Fitting a nanobody to a putative pre-16S rRNA nuclease

How does a binder cover a greasy patch that has charges of both signs beside it? Nonpolar side chains gain from leaving water, while charged ones pay for burial unless they find a partner. Our target, a putative pre-16S rRNA nuclease from Gammaproteobacteria, poses this problem where a helix meets a set of strands.

The target sequence is: MNNYFLLGIDYGQKKSGLAIGQSITKSCRPLKIIYNNLLDEIEATVLEWDIKIIIIGYPEYKKEGKIQKKIKLLSEEIKTRINNQIKIILHNEALTSEMAKSKFKEMRNKGLTKKKLSDYDDISASIILQSWVNENIID

The starting nanobody (VHH) is: DVQLQASGGGSVQAGGSLRLSCVASQNLSSDFVLGWYRQVPGSQRERVALILYDMISYAGSVEGRFTISRDNAKNSIYLQMNNLKPEDSAVYYCRAHGGKTYWGQGTQVTVSS

Folding the sequences together gives this model.
Amino acid sequence: MNNYFLLGIDYGQKKSGLAIGQSITKSCRPLKIIYNNLLDEIEATVLEWDIKIIIIGYPEYKKEGKIQKKIKLLSEEIKTRINNQIKIILHNEALTSEMAKSKFKEMRNKGLTKKKLSDYDDISASIILQSWVNENIID
Amino acid sequence: DVQLQASGGGSVQAGGSLRLSCVASQNLSSDFVLGWYRQVPGSQRERVALILYDMISYAGSVEGRFTISRDNAKNSIYLQMNNLKPEDSAVYYCRAHGGKTYWGQGTQVTVSS
């Protein structure tokens, strides 16, 4: 069995979401929302969970915009600061606010989170990460 | 604020077992990262085990010998330590992280040859 942990990132200019995934169970869970010092928080999470793969959500439009450039810059900063050998994948996915809202409501009803209704970024990160895991960790 | 109280430490011969307990002053939702750390004087605290929802991670040095668990009804986190070795001797701290980080005061584990 090859048990390792993955980090999902939903990058935003004002705040970003982090999620943790586990290869052996294929389970992905929201971790936290980051308002400041994103690179520091990513580094801390990578070290604490011994993260092997980072999946960053990447919106694909015909024309590369400001957000895509910032995501590519973040990827390079992670490699430079933390580990040049860490595997970073930009995962093209469509996220809807309705998917994040539905997941949040489910988690709150089960007592799994005390977060406010307006804070979905870590849930969005878990949806991004789950999408990649489902496509790429099939066995 | 969350207060954590760790207990269950003591002295034991190598190969023995101990069970550590940590009681939180209030309910902790599954989105808290809960865990055990240990510290030998002169060294930094090191991660022993973490639990987040259904995900559990162990330090390589304890995997297969230690088991972390939680009991939400009792607001408690446990660390079952089997096949203890002298290098497991340390002060053990429980930790809860959910926006802020909370530490227990620690409990001493001493394993003799």

All structures and binding outcomes here are computed, and none has been measured. Numbering is sequential along each chain and follows no antibody scheme.

At the start, the binder's CDR2 loop lies across target F5, I20, R29 and W49, while binder Y37, R47 and R95 meet target E48. Each variant is compared with the parent, the best design so far.

What does S30->M do in CDR1? Predicted affinity is about the same. The serine has no consistent partner, and the methionine only grazes target L112, probably too lightly for its extra nonpolar surface to matter. The parent stays.

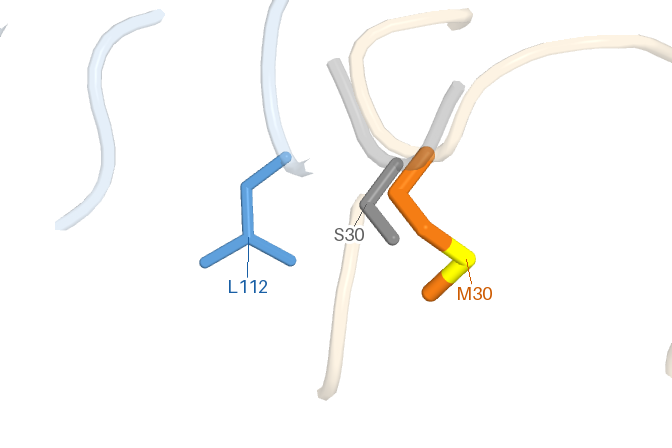
Binder S30->M beside target L112, with the old side chain gray, the new one orange and the target blue. Here and below, any dashes link polar atoms that lie close in one sampled model; the text counts only contacts that most of the models share.

What about L50->I together with M55->V, both in CDR2? This variant comes out behind in the prediction and is dropped. Isoleucine keeps the leucine's contacts with target E48 and W49. Methionine spans target F5, I20, G21, Q22 and R29, but valine reaches only F5. Although binder L52 picks up target L31, the lost coverage is a likely cause, with neither mutation tested alone.

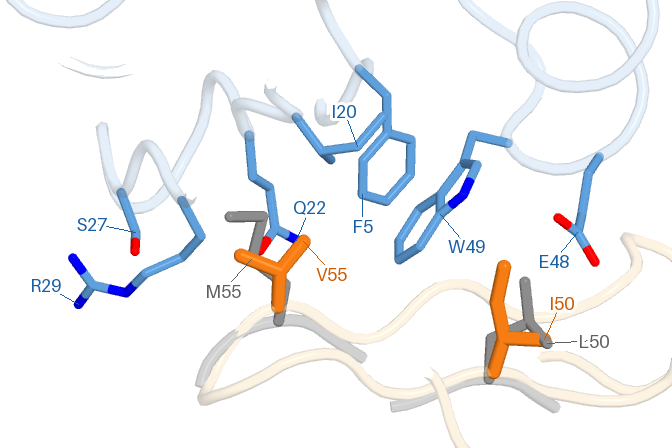
Binder L50->I and M55->V with target F5, I20, Q22, R29, E48 and W49.

How does M55->T fare? Predicted affinity is far lower, so methionine stays. The variant cannot be placed reliably on the target, leaving no new contacts to read. Threonine is short and partly polar, plausibly a poor replacement for a chain that covers target F5 and I20.

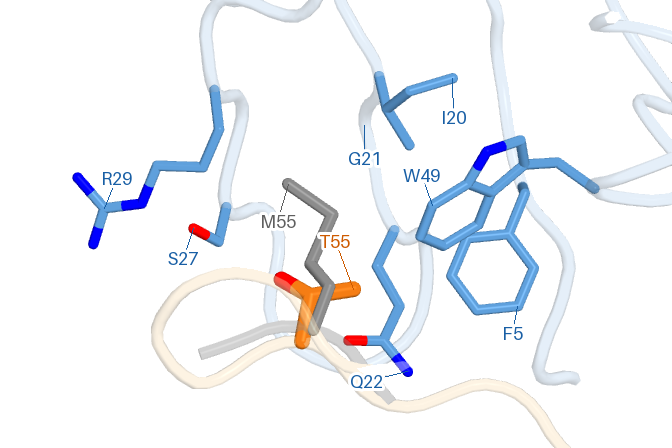
Binder M55->T, laid onto the parent's pose, with target F5, I20, G21, Q22, R29 and W49.

And R95->Q, in CDR3? It is predicted to destabilize the complex greatly and is discarded. Arginine forms a salt bridge with target E48, whereas the glutamine variant has no dependable binding geometry. A shorter, neutral amide cannot supply that charge pairing, which may account for the loss.

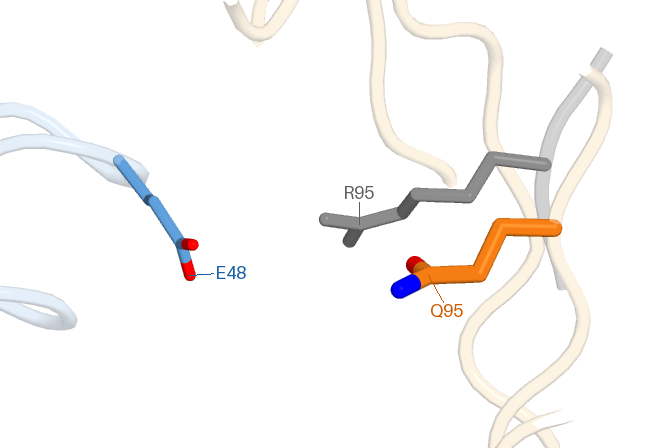
Binder R95->Q with target E48.

What happens with D54->N in CDR2? The prediction is essentially level, and the parent is kept. Aspartate makes a hydrogen bond to target S27 and a salt bridge with target R29; asparagine holds neither. Binder S57 gains a hydrogen bond to the backbone of target E48, which may compensate. Alternatively, the original pairing may barely repay the cost of shedding water.

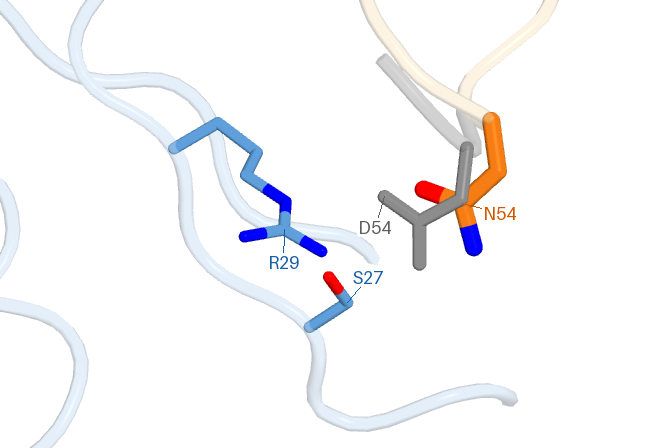
Binder D54->N with target S27 and R29.

Does S29->P in CDR1 change anything? It is computed to be roughly neutral and is not kept. Proline restricts the backbone, but neither it nor the serine makes a lasting contact with the target.

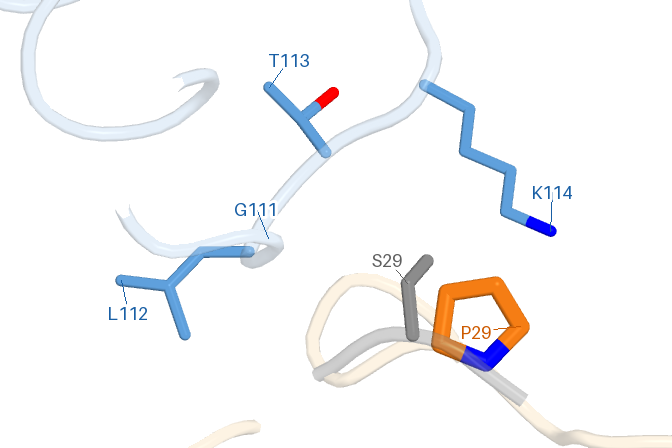
Binder S29->P with target G111, L112, T113 and K114.

What if L50->W and R95->K come together? Predicted affinity decreases sharply, and both are dropped. In the parent, leucine lies against target E48 and W49 while arginine pairs with E48; the variant yields no trustworthy placement. Tryptophan may crowd the helix, and lysine keeps the charge without arginine's reach or forked hydrogen bonding. Either or both could be responsible.

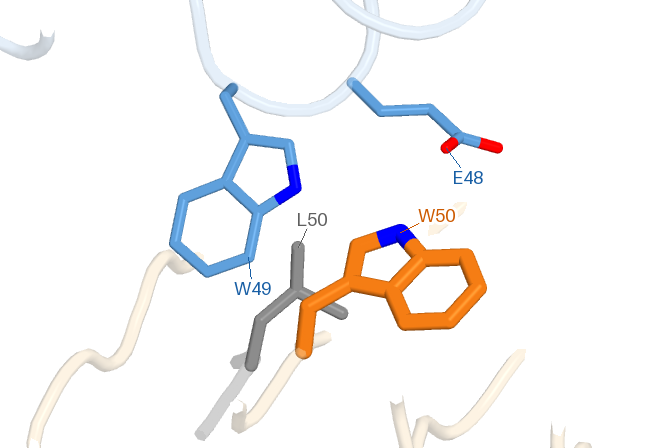
Binder L50->W with target E48 and W49.

Where do V33->T in CDR1 and I56->K in CDR2 take us? The pair comes out ahead in the prediction and enters the parent. Valine rests on target W49, while threonine only brushes W49 and L31. Binder position 56 skims target F5 and Q22 before and after. Binder M55, however, gains contact with target S27 and W49, so the loop may seat better. We cannot credit either mutation alone.

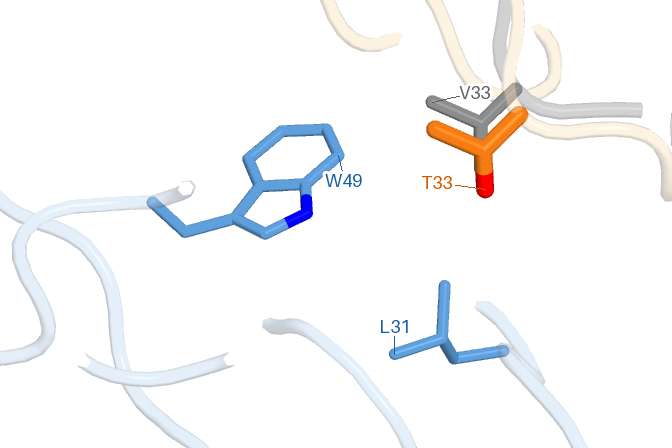
Binder V33->T with target L31 and W49.

What would you expect from Y53->R in CDR2? It is computed to be unfavorable, so tyrosine stays. In this parent the ring lies against target R29, P30, M107 and L112. Arginine keeps only R29, putting positive charge beside positive charge. Binder S30 also loses its contact with target L112, and binder D31 its hydrogen bonds to target L112 and T113. Repulsion and lost packing probably both contribute.

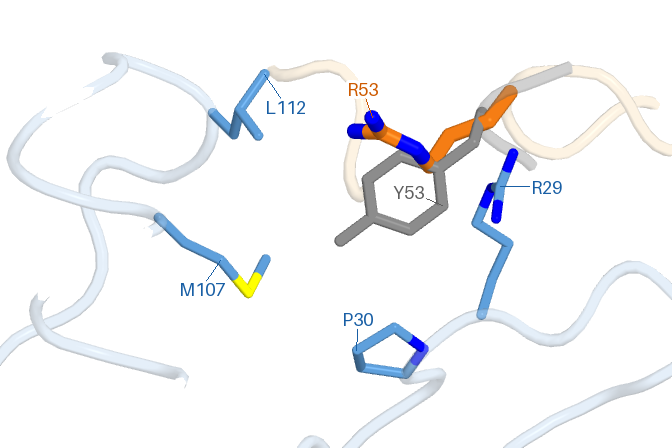
Binder Y53->R with target R29, P30, M107 and L112.

How about L52->H, next door? Predicted affinity increases, and histidine is carried forward. Leucine touches target I20 and W49. Histidine sits against target L31 and W49 and hydrogen bonds to the backbone of target P30, so its ring seems to suit a spot where nonpolar surface adjoins available backbone. Hydrogen bonds also appear from binder N27, Y53 and D54 to target K114, L112 and S27, respectively.

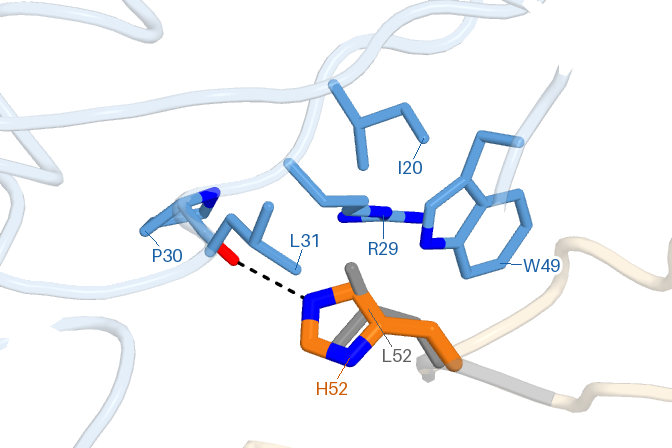
Binder L52->H with target I20, R29, P30, L31 and W49.

What follows from S29->G? Predicted affinity hardly moves, and serine is retained. By now that serine touches target T113 and K114. Glycine loses these contacts, and the backbone hydrogen bonds from binder N27 and D31 to target K114 and L112 go too. This suggests that the CDR1 edge of the interface contributes little.

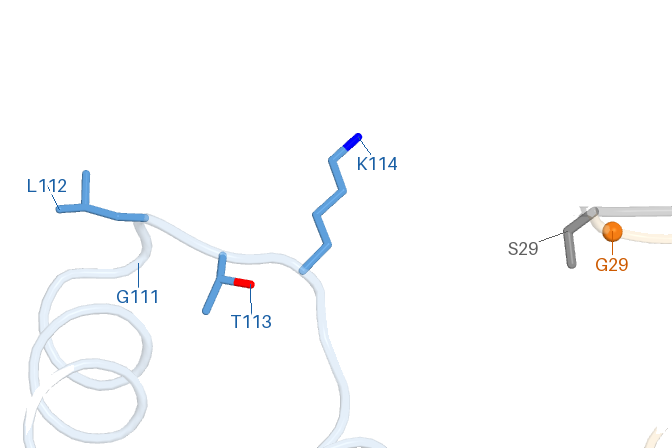
Binder S29->G with target G111, L112, T113 and K114.

How does the site respond to M55->I? The mutation is predicted to stabilize the complex and joins the parent. Isoleucine keeps target F5, I20, G21, S27, R29 and W49, giving up Q22 and C28. Binder H52 gains target I20, while some CDR1 contacts with target L112 and K114 disappear. Perhaps isoleucine covers the essential nonpolar surface with less flexibility to lose than methionine, while offering more bulk than valine and none of threonine's polarity.

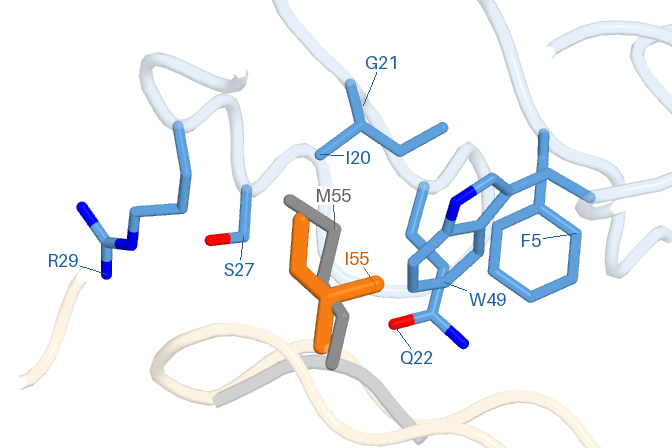
Binder M55->I with target F5, I20, G21, Q22, S27, R29 and W49.

What if I55->S is combined with S57->I? Predicted affinity is lower, and the parent stands. Serine at 55 retains only target W49, and binder H52 loses target I20. Isoleucine at 57 meets target F5 and W49, just as serine did. The mutations are not separated, but uncovering the strands would fit the other results at 55.

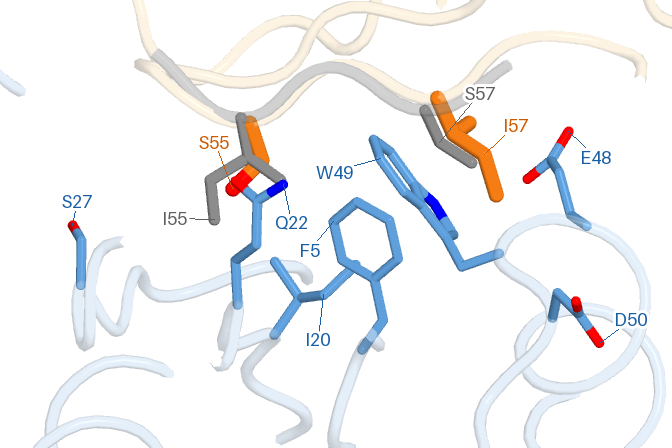
Binder I55->S and S57->I with target F5, I20, Q22, S27, E48 and W49.

Where does R95->A land? It comes out behind in the prediction, so arginine remains. Alanine makes no stable contact, and the salt bridge to target E48 is gone, which again points to that pairing. The contacts do not explain why the loss is milder than with glutamine, though the parents differ.

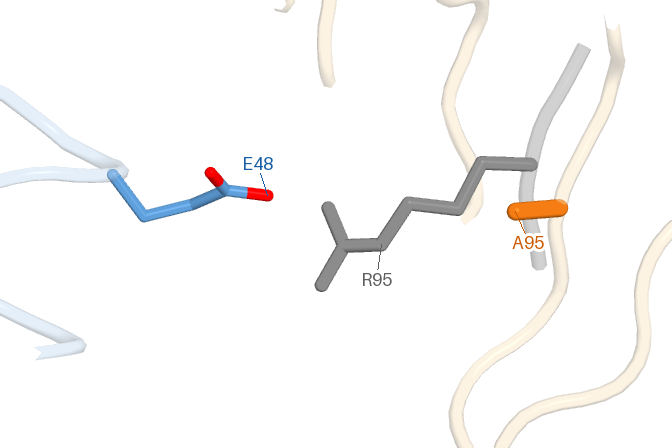
Binder R95->A with target E48.

What do Y53->F in CDR2 and H97->N in CDR3 do together? They tie with the parent in the prediction and are not adopted. Tyrosine here contacts target R29, and phenylalanine adds target P30 and M107. Asparagine loses the histidine's faint contact with target K32. The tyrosine hydroxyl looks dispensable, although opposing effects could be cancelling.

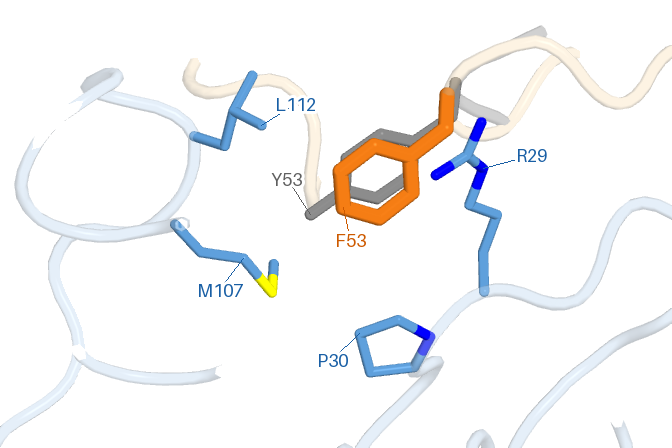
Binder Y53->F with target R29, P30, M107 and L112.

And T33->Y, back in CDR1? It is computed to be strongly unfavorable and is rejected. Threonine sits just within reach of target L31 and W49, and with tyrosine no convincing complex emerges. There may be too little room for a ring: a light contact need not mean an empty pocket.

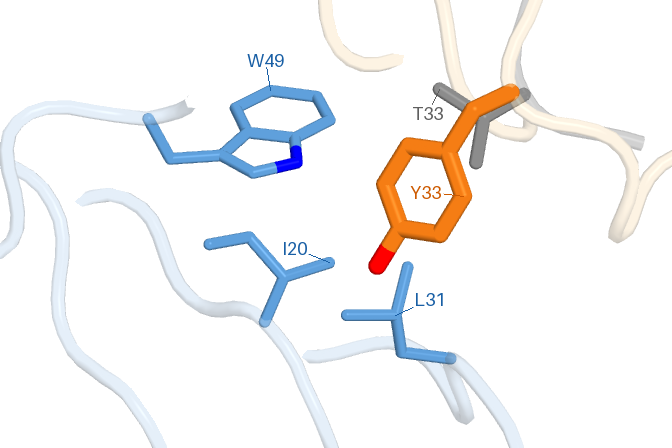
Binder T33->Y, laid onto the parent's pose, with target I20, L31 and W49.

What comes of S57->A in CDR2? Predicted affinity is essentially unchanged, and serine stays. Both side chains rest against target F5 and W49, which suggests that this contact does not need the hydroxyl.

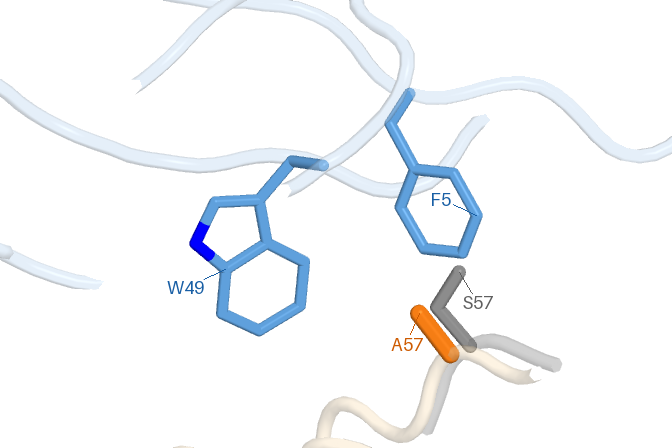
Binder S57->A with target F5 and W49.

The best design overall carries V33->T, L52->H, M55->I and I56->K. Its predicted affinity is far higher than that of the starting design, and its interface is modelled with confidence.

Its sequence is: DVQLQASGGGSVQAGGSLRLSCVASQNLSSDFTLGWYRQVPGSQRERVALIHYDIKSYAGSVEGRFTISRDNAKNSIYLQMNNLKPEDSAVYYCRAHGGKTYWGQGTQVTVSS

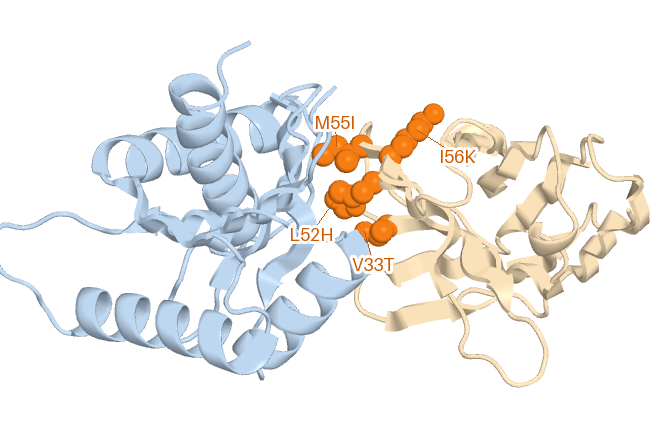
The whole final complex, with the target pale blue, the binder pale orange and the side chains that differ from the start as orange spheres.

So what does this target want from a binder? Over the strands, the predictions favor a substantial nonpolar side chain at binder position 55, covering target F5, I20 and W49, with isoleucine ahead of methionine. At binder 52 they favor histidine, which combines packing with a hydrogen bond to the backbone of target P30. At the helix they favor arginine at binder 95, paired with target E48. Binder Y37 and R47 also hydrogen bond to that glutamate and L50 lies against it, but none of these is tested alone.

Around this core, the predictions favor an aromatic ring over arginine at binder 53, and a small residue at 33, where threonine is supported only together with lysine at 56. They tolerate the substitutions tried at binder 29, 30 and 54, and alanine at 57. The salt bridge to target R29 thus appears more expendable than the one to target E48.

The predictions argue against short or polar residues at binder 55, replacing binder R95, placing a positive side chain at 53 next to target R29, and adding a large ring at binder 33 or, less certainly, at 50.